Substitutions in a minibinder against a Pseudoalteromonas phenolica protein

A phenylalanine in a loop near the N-terminus marks the binding site on the target, an N-acetyltransferase domain-containing protein from Pseudoalteromonas phenolica. Every structure and every effect on binding described here is computed, not measured.

Target: MNLTVKQVFTDTKHIYLNLAQAYEAEFSKIVGKAPDENGIFPLDTQLNESTFGFVCYVDNVPAGIAAISQNSEYEFEVCEFYIVPYFRKQKLGMQFSHKLFDLFKGHWQIKQITGADYATLFWQETLRCYQVGQFSEDSFSDPYWGKVTRQRFSNL

Starting binder: METLLEKSLRLGDPVEKYFQKLFGTDDVEVLRIRSDNPKRLRFKVKVKDQWYEVIFEGGKRTIRKIDN

Co-folded model of the target and the binder:
């Protein structure tokens, strides 16, 4: 099993967008989001010059996506993260995340909404297993999302 | 003025092919990274075990070795 992580450019944007639709469908009840009249979910994150999309591949099969925002020279945020359920074994999500962290040295943050306890547990374990496993965690109220849990760490 | 790389990005040509030709190997890992100057494109490119920063600005291409 060979994991490959590639940044999304124009020629592979369709792969990212197809998996983003599966992601939106899977979480649609939790976030309360319906598709449009053509069956397409609106995306909360747009890829641009400071927000980078990634696809991870297992033996050349697209297995997951991520969106990483570079908020300044050394500040990074995980904005979207999804592993196709078929591939949710053997810590693939952790391997994908660790690869992304290693590609961008700086100060990282990751956020989860209330009701997504599985996501919070995943990120806590993923960060515990990254480098020396040091991270901080807090929570705050967002007017739209409600209570948000956030992890921060540095890999400089 | 649009550089050749900017045109390739817009038209959907594989960005990896540009850097494979530039460095003379298929073994490249290409990342576009943020630039505070909108007229500048910044890339980190890993060629085998060595990272390079490749900058396109004002019709010029600059390459330098970097640490990750």
């Amino acid at each position: 099993m060979n994991l490959t992580v590639k940044q999304v450019f124009t020629d592979t944007k369709h792969i990212y967008l197809n998996l983003a639709q599966a992601y939106e469908a899977e979480f649609s009840k939790i976030v309360g989001k319906a598709p449009d009249e053509n069956g397409i979910f609106p995306l909360d994150t747009q890829l641009n010059e400071s927000t980078f999309g990634f696809v991870c591949y297992v033996d050349n099969v697209p297995a997951g996506i991520a969106a990483i925002s570079q908020n300044s020279e050394y500040e990074f945020e995980v904005c979207e993260f999804y592993i196709v359920p078929y591939f949710r074994k053997q810590k693939l999500g952790m391997q994908f995340s660790h690869k992304l962290f290693d590609l961008f040295k700086g100060h990282w943050q990751i956020k989860q909404i209330t009701g997504a306890d599985y996501a919070t547990l995943f990120w806590q374990e993923t960060l515990r297993c990254y480098q020396v496993g040091q991270f901080s965690e807090d929570s705050f109220s967002d007017p739209y999302w409600g209570k948000v849990t956030r992890q921060r760490f540095s890999n400089l | 003025m649009e550089t050749l790389l900017e045109k390739s990005l817009r038209l959907g040509d594989p960005v990896e092919k540009y850097f494979q030709k530039l460095f003379g190997t298929d073994d490249v890992e290409v990342l576009r990274i943020r630039s505070d100057n909108p007229k500048r494109l910044r890339f980190k490119v890993k060629v085998k075990d060595q990272w390079y920063e490749v900058i396109f600005e004002g019709g010029k291409r600059t390459i330098r070795k970097i640490d990750n």

The 68-residue binder initially meets the target's Phe9 with its helix and strands, while its Leu31 and Trp51 rest against the target's Leu103. Each step alters the binder and is compared with the template, the best design up to that point.

The first step changes glutamate 29 to leucine, and predicted affinity increases. This first-strand position gives up a salt bridge to the target's Lys99 for light contact with its Val5 and Leu103. A nonpolar side chain may suit those neighbors better, though the binder's Gly12 also gains hydrogen bonds to the target's Thr10. Leu29 enters the template.

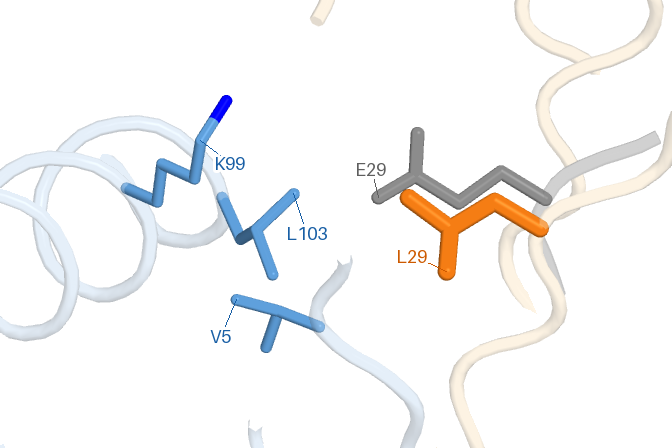
Glutamate 29 to leucine beside the target's Val5, Lys99 and Leu103, with the old side chain gray, the new one orange and target residues blue. The close-ups each come from a single predicted structure, whose polar contacts are dashed; the text counts only contacts that most of the models share.

Changing arginine 34 to leucine, aspartate 36 to serine and lysine 65 to glutamate is predicted to be neutral. In its loop, Leu34 loses arginine's hydrogen bonds to the backbone of the target's Gln70 and Asn71, but keeps its own backbone bond to Gln70 and adds packing against the target's Ser50. These may offset each other. The other two positions have no lasting target contact, and the template stays.

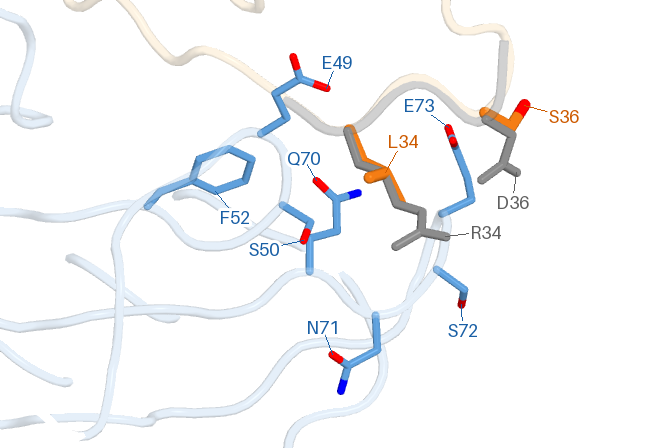
Arginine 34 to leucine and aspartate 36 to serine, with target residues including Ser50, Gln70 and Asn71.

With proline 14 to glutamate, arginine 34 to histidine and asparagine 68 to arginine, the design scores above the template. His34 sheds the same arginine bonds and reaches the target's Glu73, while Arg68 loses a hydrogen bond to the target's Asp102. The binder shifts, bringing its Leu5 against the target's Asn48 and its Leu9 against Phe9. Glu14 makes no steady contact, but removing a helical proline could contribute to that shift. All three are kept, with no way to divide the credit.

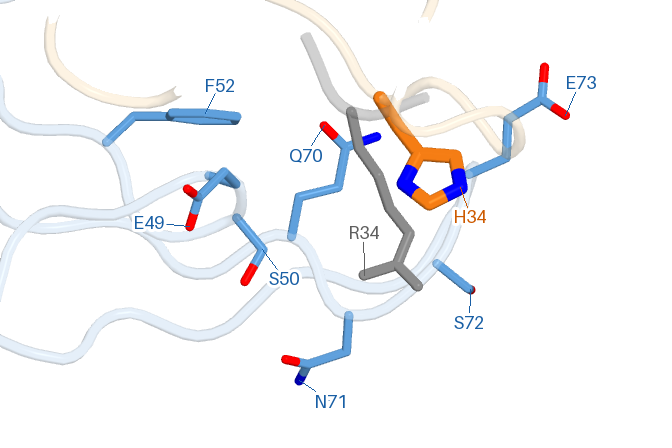
Arginine 34 to histidine, with target residues including Gln70, Ser72 and Glu73.

Arginine 32 to glutamine leaves predicted affinity about the same. This first-strand residue still bonds through its backbone to the target's Gln7 and lies against its Phe52, although contact with its Glu49 lapses. The positive charge appears dispensable. The template is unchanged.

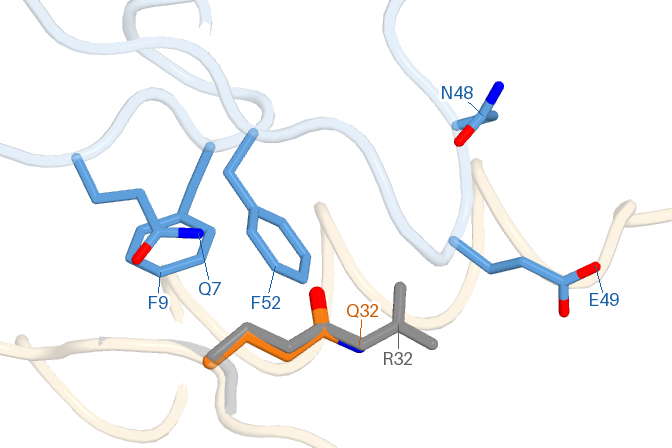
Arginine 32 to glutamine near the target's Gln7, Glu49 and Phe52.

Combining leucine 9 to tyrosine, arginine 32 to glutamine and phenylalanine 43 to tyrosine makes the design more likely to bind, by the model. Tyr9 in the helix lacks leucine's backbone bonds to the target's Thr10 but still packs against that residue and Phe9. Gln32 now meets Phe9 as well, and second-strand Tyr43 maintains its contact there. Since glutamine alone was neutral, the gain probably involves one or both tyrosines, perhaps through better aromatic packing. The set is carried forward.

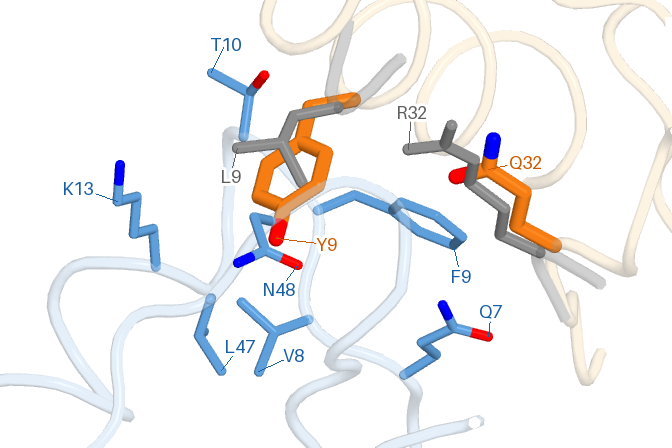
Leucine 9 to tyrosine and arginine 32 to glutamine, with target residues including Gln7, Phe9 and Thr10.

Tyrosine 9 to tryptophan, leucine 31 to methionine and histidine 34 to tyrosine together score level with the template. The larger Trp9 extends to the target's Val8, Lys13 and Leu47, Met31 adds the target's Phe104, and Tyr34 rests on its Glu73. Meanwhile the binder's Arg10 loses a backbone bond to the target's Thr10, and Gln32 leaves Phe9. Broader packing yields no net predicted benefit, and none is kept.

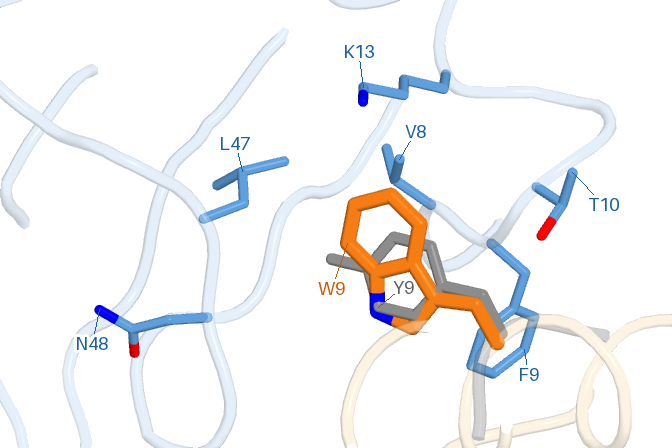
Tyrosine 9 to tryptophan, with target residues including Val8, Phe9, Lys13 and Leu47.

For arginine 10 to tyrosine, valine 30 to phenylalanine and arginine 68 to leucine, predicted affinity decreases sharply. No reliable complex emerges, so the new contacts are unknown. In the template, Arg10 bonds through its backbone to the target's Thr10, Arg68 grazes its Asp102, and first-strand Val30 sits against Phe9. A ring at position 30 might crowd Phe9, but this is not isolated. The set is dropped.

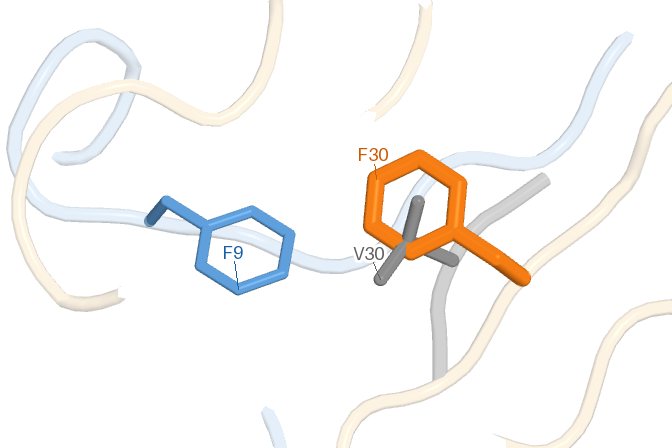
Valine 30 to phenylalanine beside the target's Phe9.

The combination of serine 8 to tryptophan, tyrosine 9 to isoleucine and glycine 12 to isoleucine is predicted to be strongly deleterious. The model cannot place the binder with confidence. All three helix positions border the target's Phe9 in the template, so replacing two small residues with bulky ones while removing the tyrosine ring may spoil the fit. The template stands.

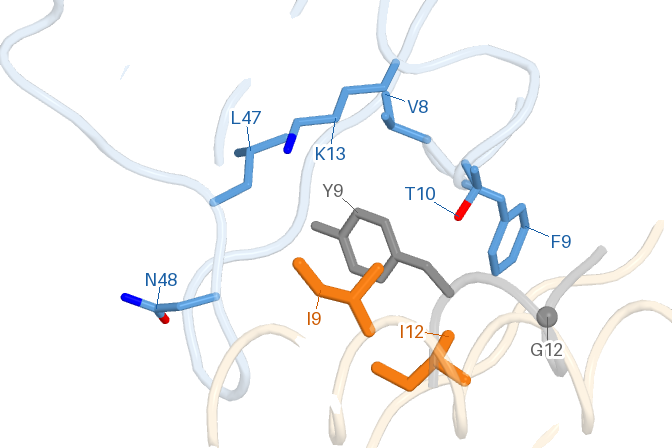
Tyrosine 9 to isoleucine and glycine 12 to isoleucine, with target residues including Phe9 and Thr10.

After lysine 7 to arginine, tyrosine 18 to leucine and lysine 21 to arginine, the design scores far below the template. Its placement is again uncertain. None of these helix residues had steady contact with the target, so contacts do not explain the result; Tyr18 may help support the binder's own fold. These are discarded.

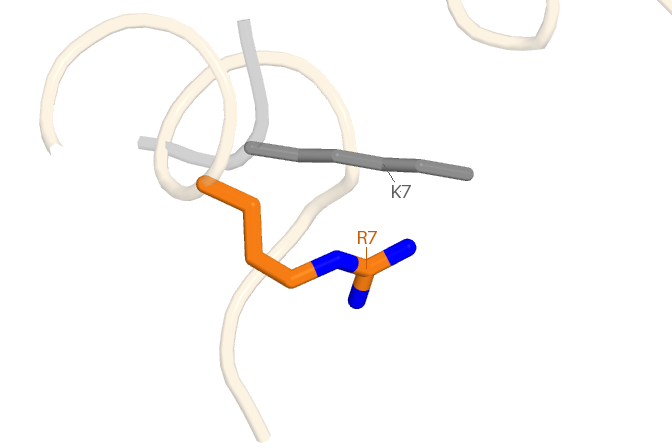
Lysine 7 to arginine, with no target residue near enough to be drawn.

Serine 8 to isoleucine, histidine 34 to leucine, serine 35 to glycine and lysine 46 to phenylalanine are jointly predicted to be beneficial. Ile8 packs against the target's Glu49, whereas serine only brushed Phe9, and Leu34 settles on the target's Ser50 and Gln70. The binder's Leu4 also reaches Glu49, and its Gln32 hydrogen-bonds to that residue's backbone. Gly35 and Phe46 make no steady contact. Better coverage of this target loop is a plausible cause, although Leu34 brought no gain in its earlier combination. All four join the template.

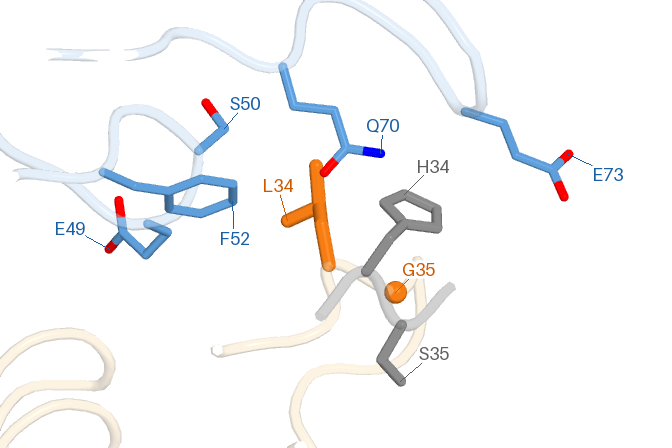
Histidine 34 to leucine and serine 35 to glycine, with target residues including Glu49, Ser50 and Gln70.

Predicted affinity holds steady with glutamine 20 to glutamate, glutamine 32 to phenylalanine, lysine 39 to asparagine and arginine 61 to valine. Phe32 trades contacts with the target's Glu49 and Phe52 for packing on Phe9, keeping the backbone bond to its Gln7. Position 20 still only skims the target's Lys6, and the other two have no lasting contact. The exchange seems even, and the template is retained.

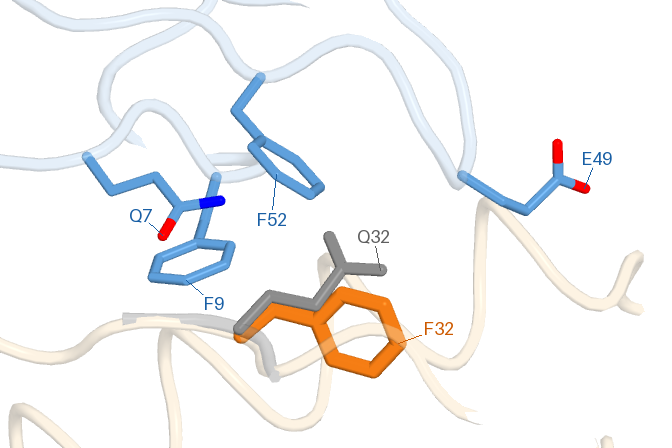
Glutamine 32 to phenylalanine among the target's Gln7, Phe9, Glu49 and Phe52.

Isoleucine 8 to histidine, valine 30 to leucine and arginine 68 to tyrosine leave the design much less likely to bind, by the model. His8 adds a hydrogen bond to the target's Glu49, Leu30 still touches Phe9, and Tyr68 removes a positive charge near the target's Lys105. However, the binder's Leu29 and Trp51 come off the target's Leu103, and its Asp13 leaves Phe9. The lost packing may outweigh the new polar contacts. Nothing is adopted.

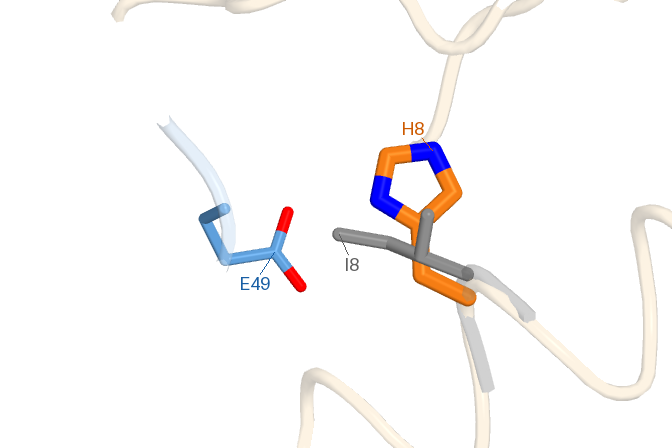
Isoleucine 8 to histidine beside the target's Glu49.

With leucine 5 to glutamine, glycine 12 to tryptophan, aspartate 13 to methionine and glutamine 32 to asparagine, predicted affinity decreases steeply. No dependable binding arrangement is found. In the template, Leu5 covers the target's Asn48 and Glu49, Asp13 bonds to the backbone of its Thr10 and Asp11, and Gln32 bonds to the Glu49 backbone. Those interactions are all at risk, and Trp12 again puts bulk near Phe9. The set is rejected.

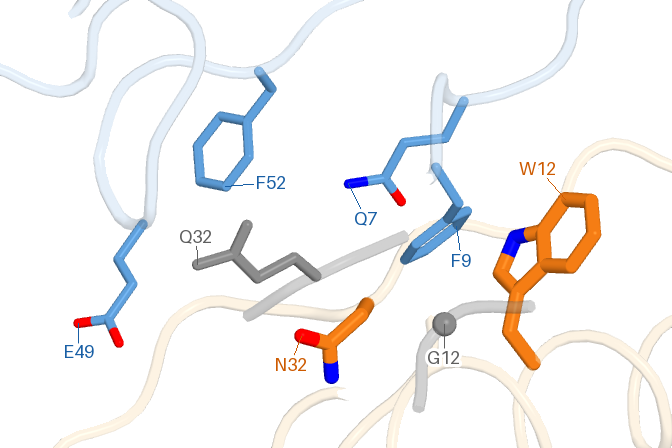
Glutamine 32 to asparagine and glycine 12 to tryptophan, with the target's Gln7, Phe9, Glu49 and Phe52.

Isoleucine 8 to serine, tyrosine 9 to leucine and glutamine 32 to arginine restore three starting residues, and the design scores below the template. Leu9 regains a backbone bond to the target's Thr10, but positions 8 and 32 lose hold of its Glu49. The binder's Tyr43, Leu31 and Trp51 also lose the target's Phe9, Phe54 and Leu103, respectively. This supports the template's three residues as a group, and they remain.

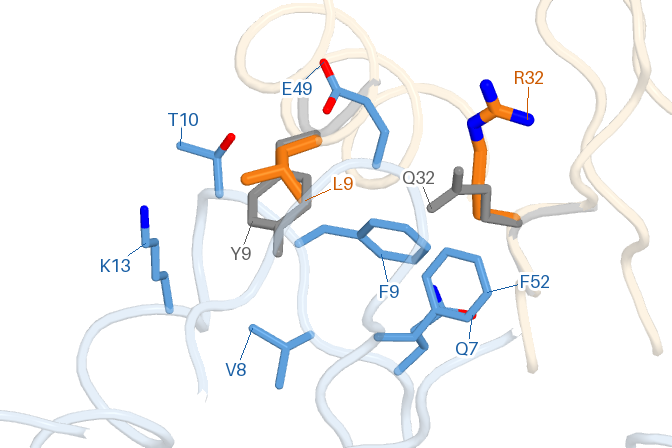
Tyrosine 9 to leucine and glutamine 32 to arginine, with target residues including Phe9, Thr10 and Glu49.

Leucine 5 to phenylalanine is predicted to be neutral. The ring preserves the helix's contacts with the target's Asn48 and Glu49 and adds its Leu47. Leucine apparently covers this loop well enough, and it stays.

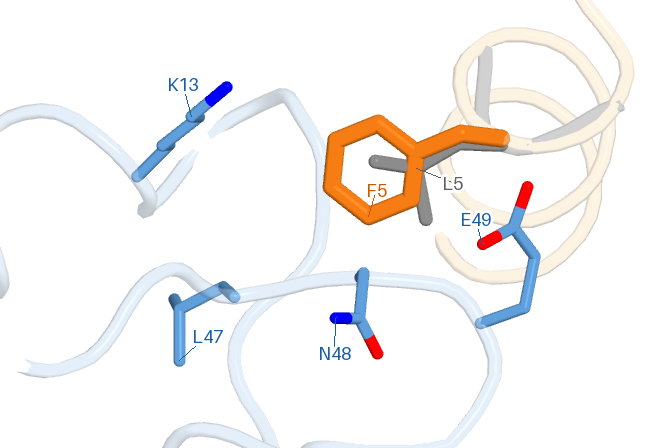
Leucine 5 to phenylalanine near the target's Lys13, Leu47, Asn48 and Glu49.

Leucine 31 to valine scores about the same as the template. The shorter strand residue keeps the target's Leu103 and exchanges its Phe54 for its Phe104, suggesting that this nonpolar patch accepts several shapes. Leu31 is retained.

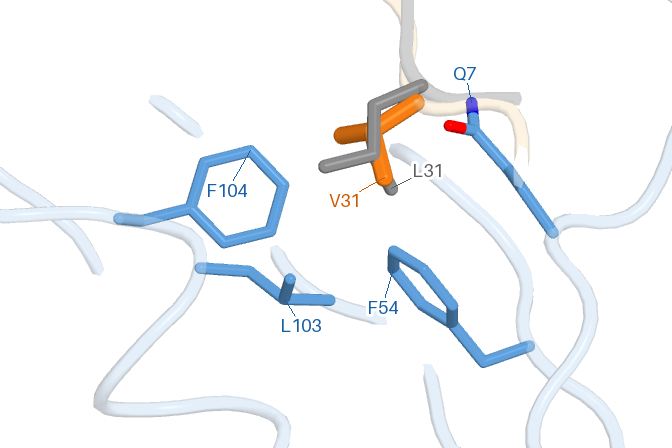
Leucine 31 to valine near the target's Gln7, Phe54, Leu103 and Phe104.

The best design overall is the template formed when Ile8, Leu34, Gly35 and Phe46 were added. It also carries Tyr9, Glu14, Leu29, Gln32, Tyr43 and Arg68. It is far more likely to bind than the starting design, by the model, and its interface is predicted with confidence.

Final binder: METLLEKIYRLGDEVEKYFQKLFGTDDVLVLQILGDNPKRLRYKVFVKDQWYEVIFEGGKRTIRKIDR

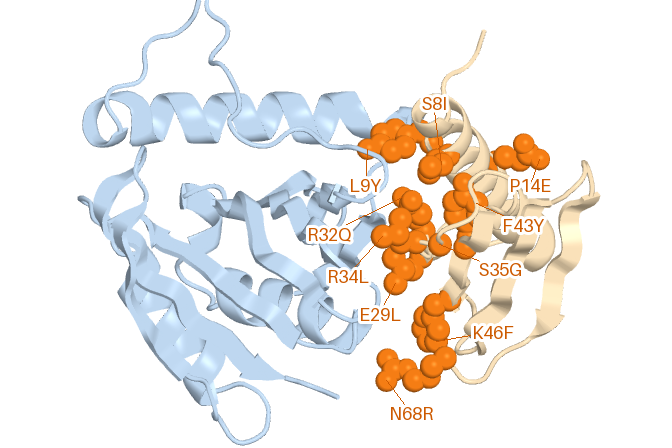
The final complex, with the target pale blue, the binder pale orange and side chains that differ from the start as orange spheres.

The predictions favor enclosing the target's Phe9 with aromatic residues at binder positions 9 and 43 and a compact valine at 30. They favor nonpolar cover for the target's Leu103 from binder Leu29, Trp51 and a hydrophobic residue at 31, and for the target loop from Asn48 to Ser50 from binder Leu4, Leu5, Ile8 and Leu34. Binder position 32 keeps a backbone bond to the target's Gln7 with arginine, glutamine or phenylalanine. Around these contacts, the best design has Asp13 bonding to the target's backbone, and Glu16 and Lys17 forming salt bridges with the target's Lys6 and Asp11.

Larger rings at binder positions 5 and 9 bring no evident predicted gain. The predictions disfavor combinations that put bulk at 12, enlarge Val30, loosen the packing on the target's Leu103, or replace Tyr18 and its fellow helix residues Lys7 and Lys21. Each of those warnings comes from substitutions made together, so none is established for a single position.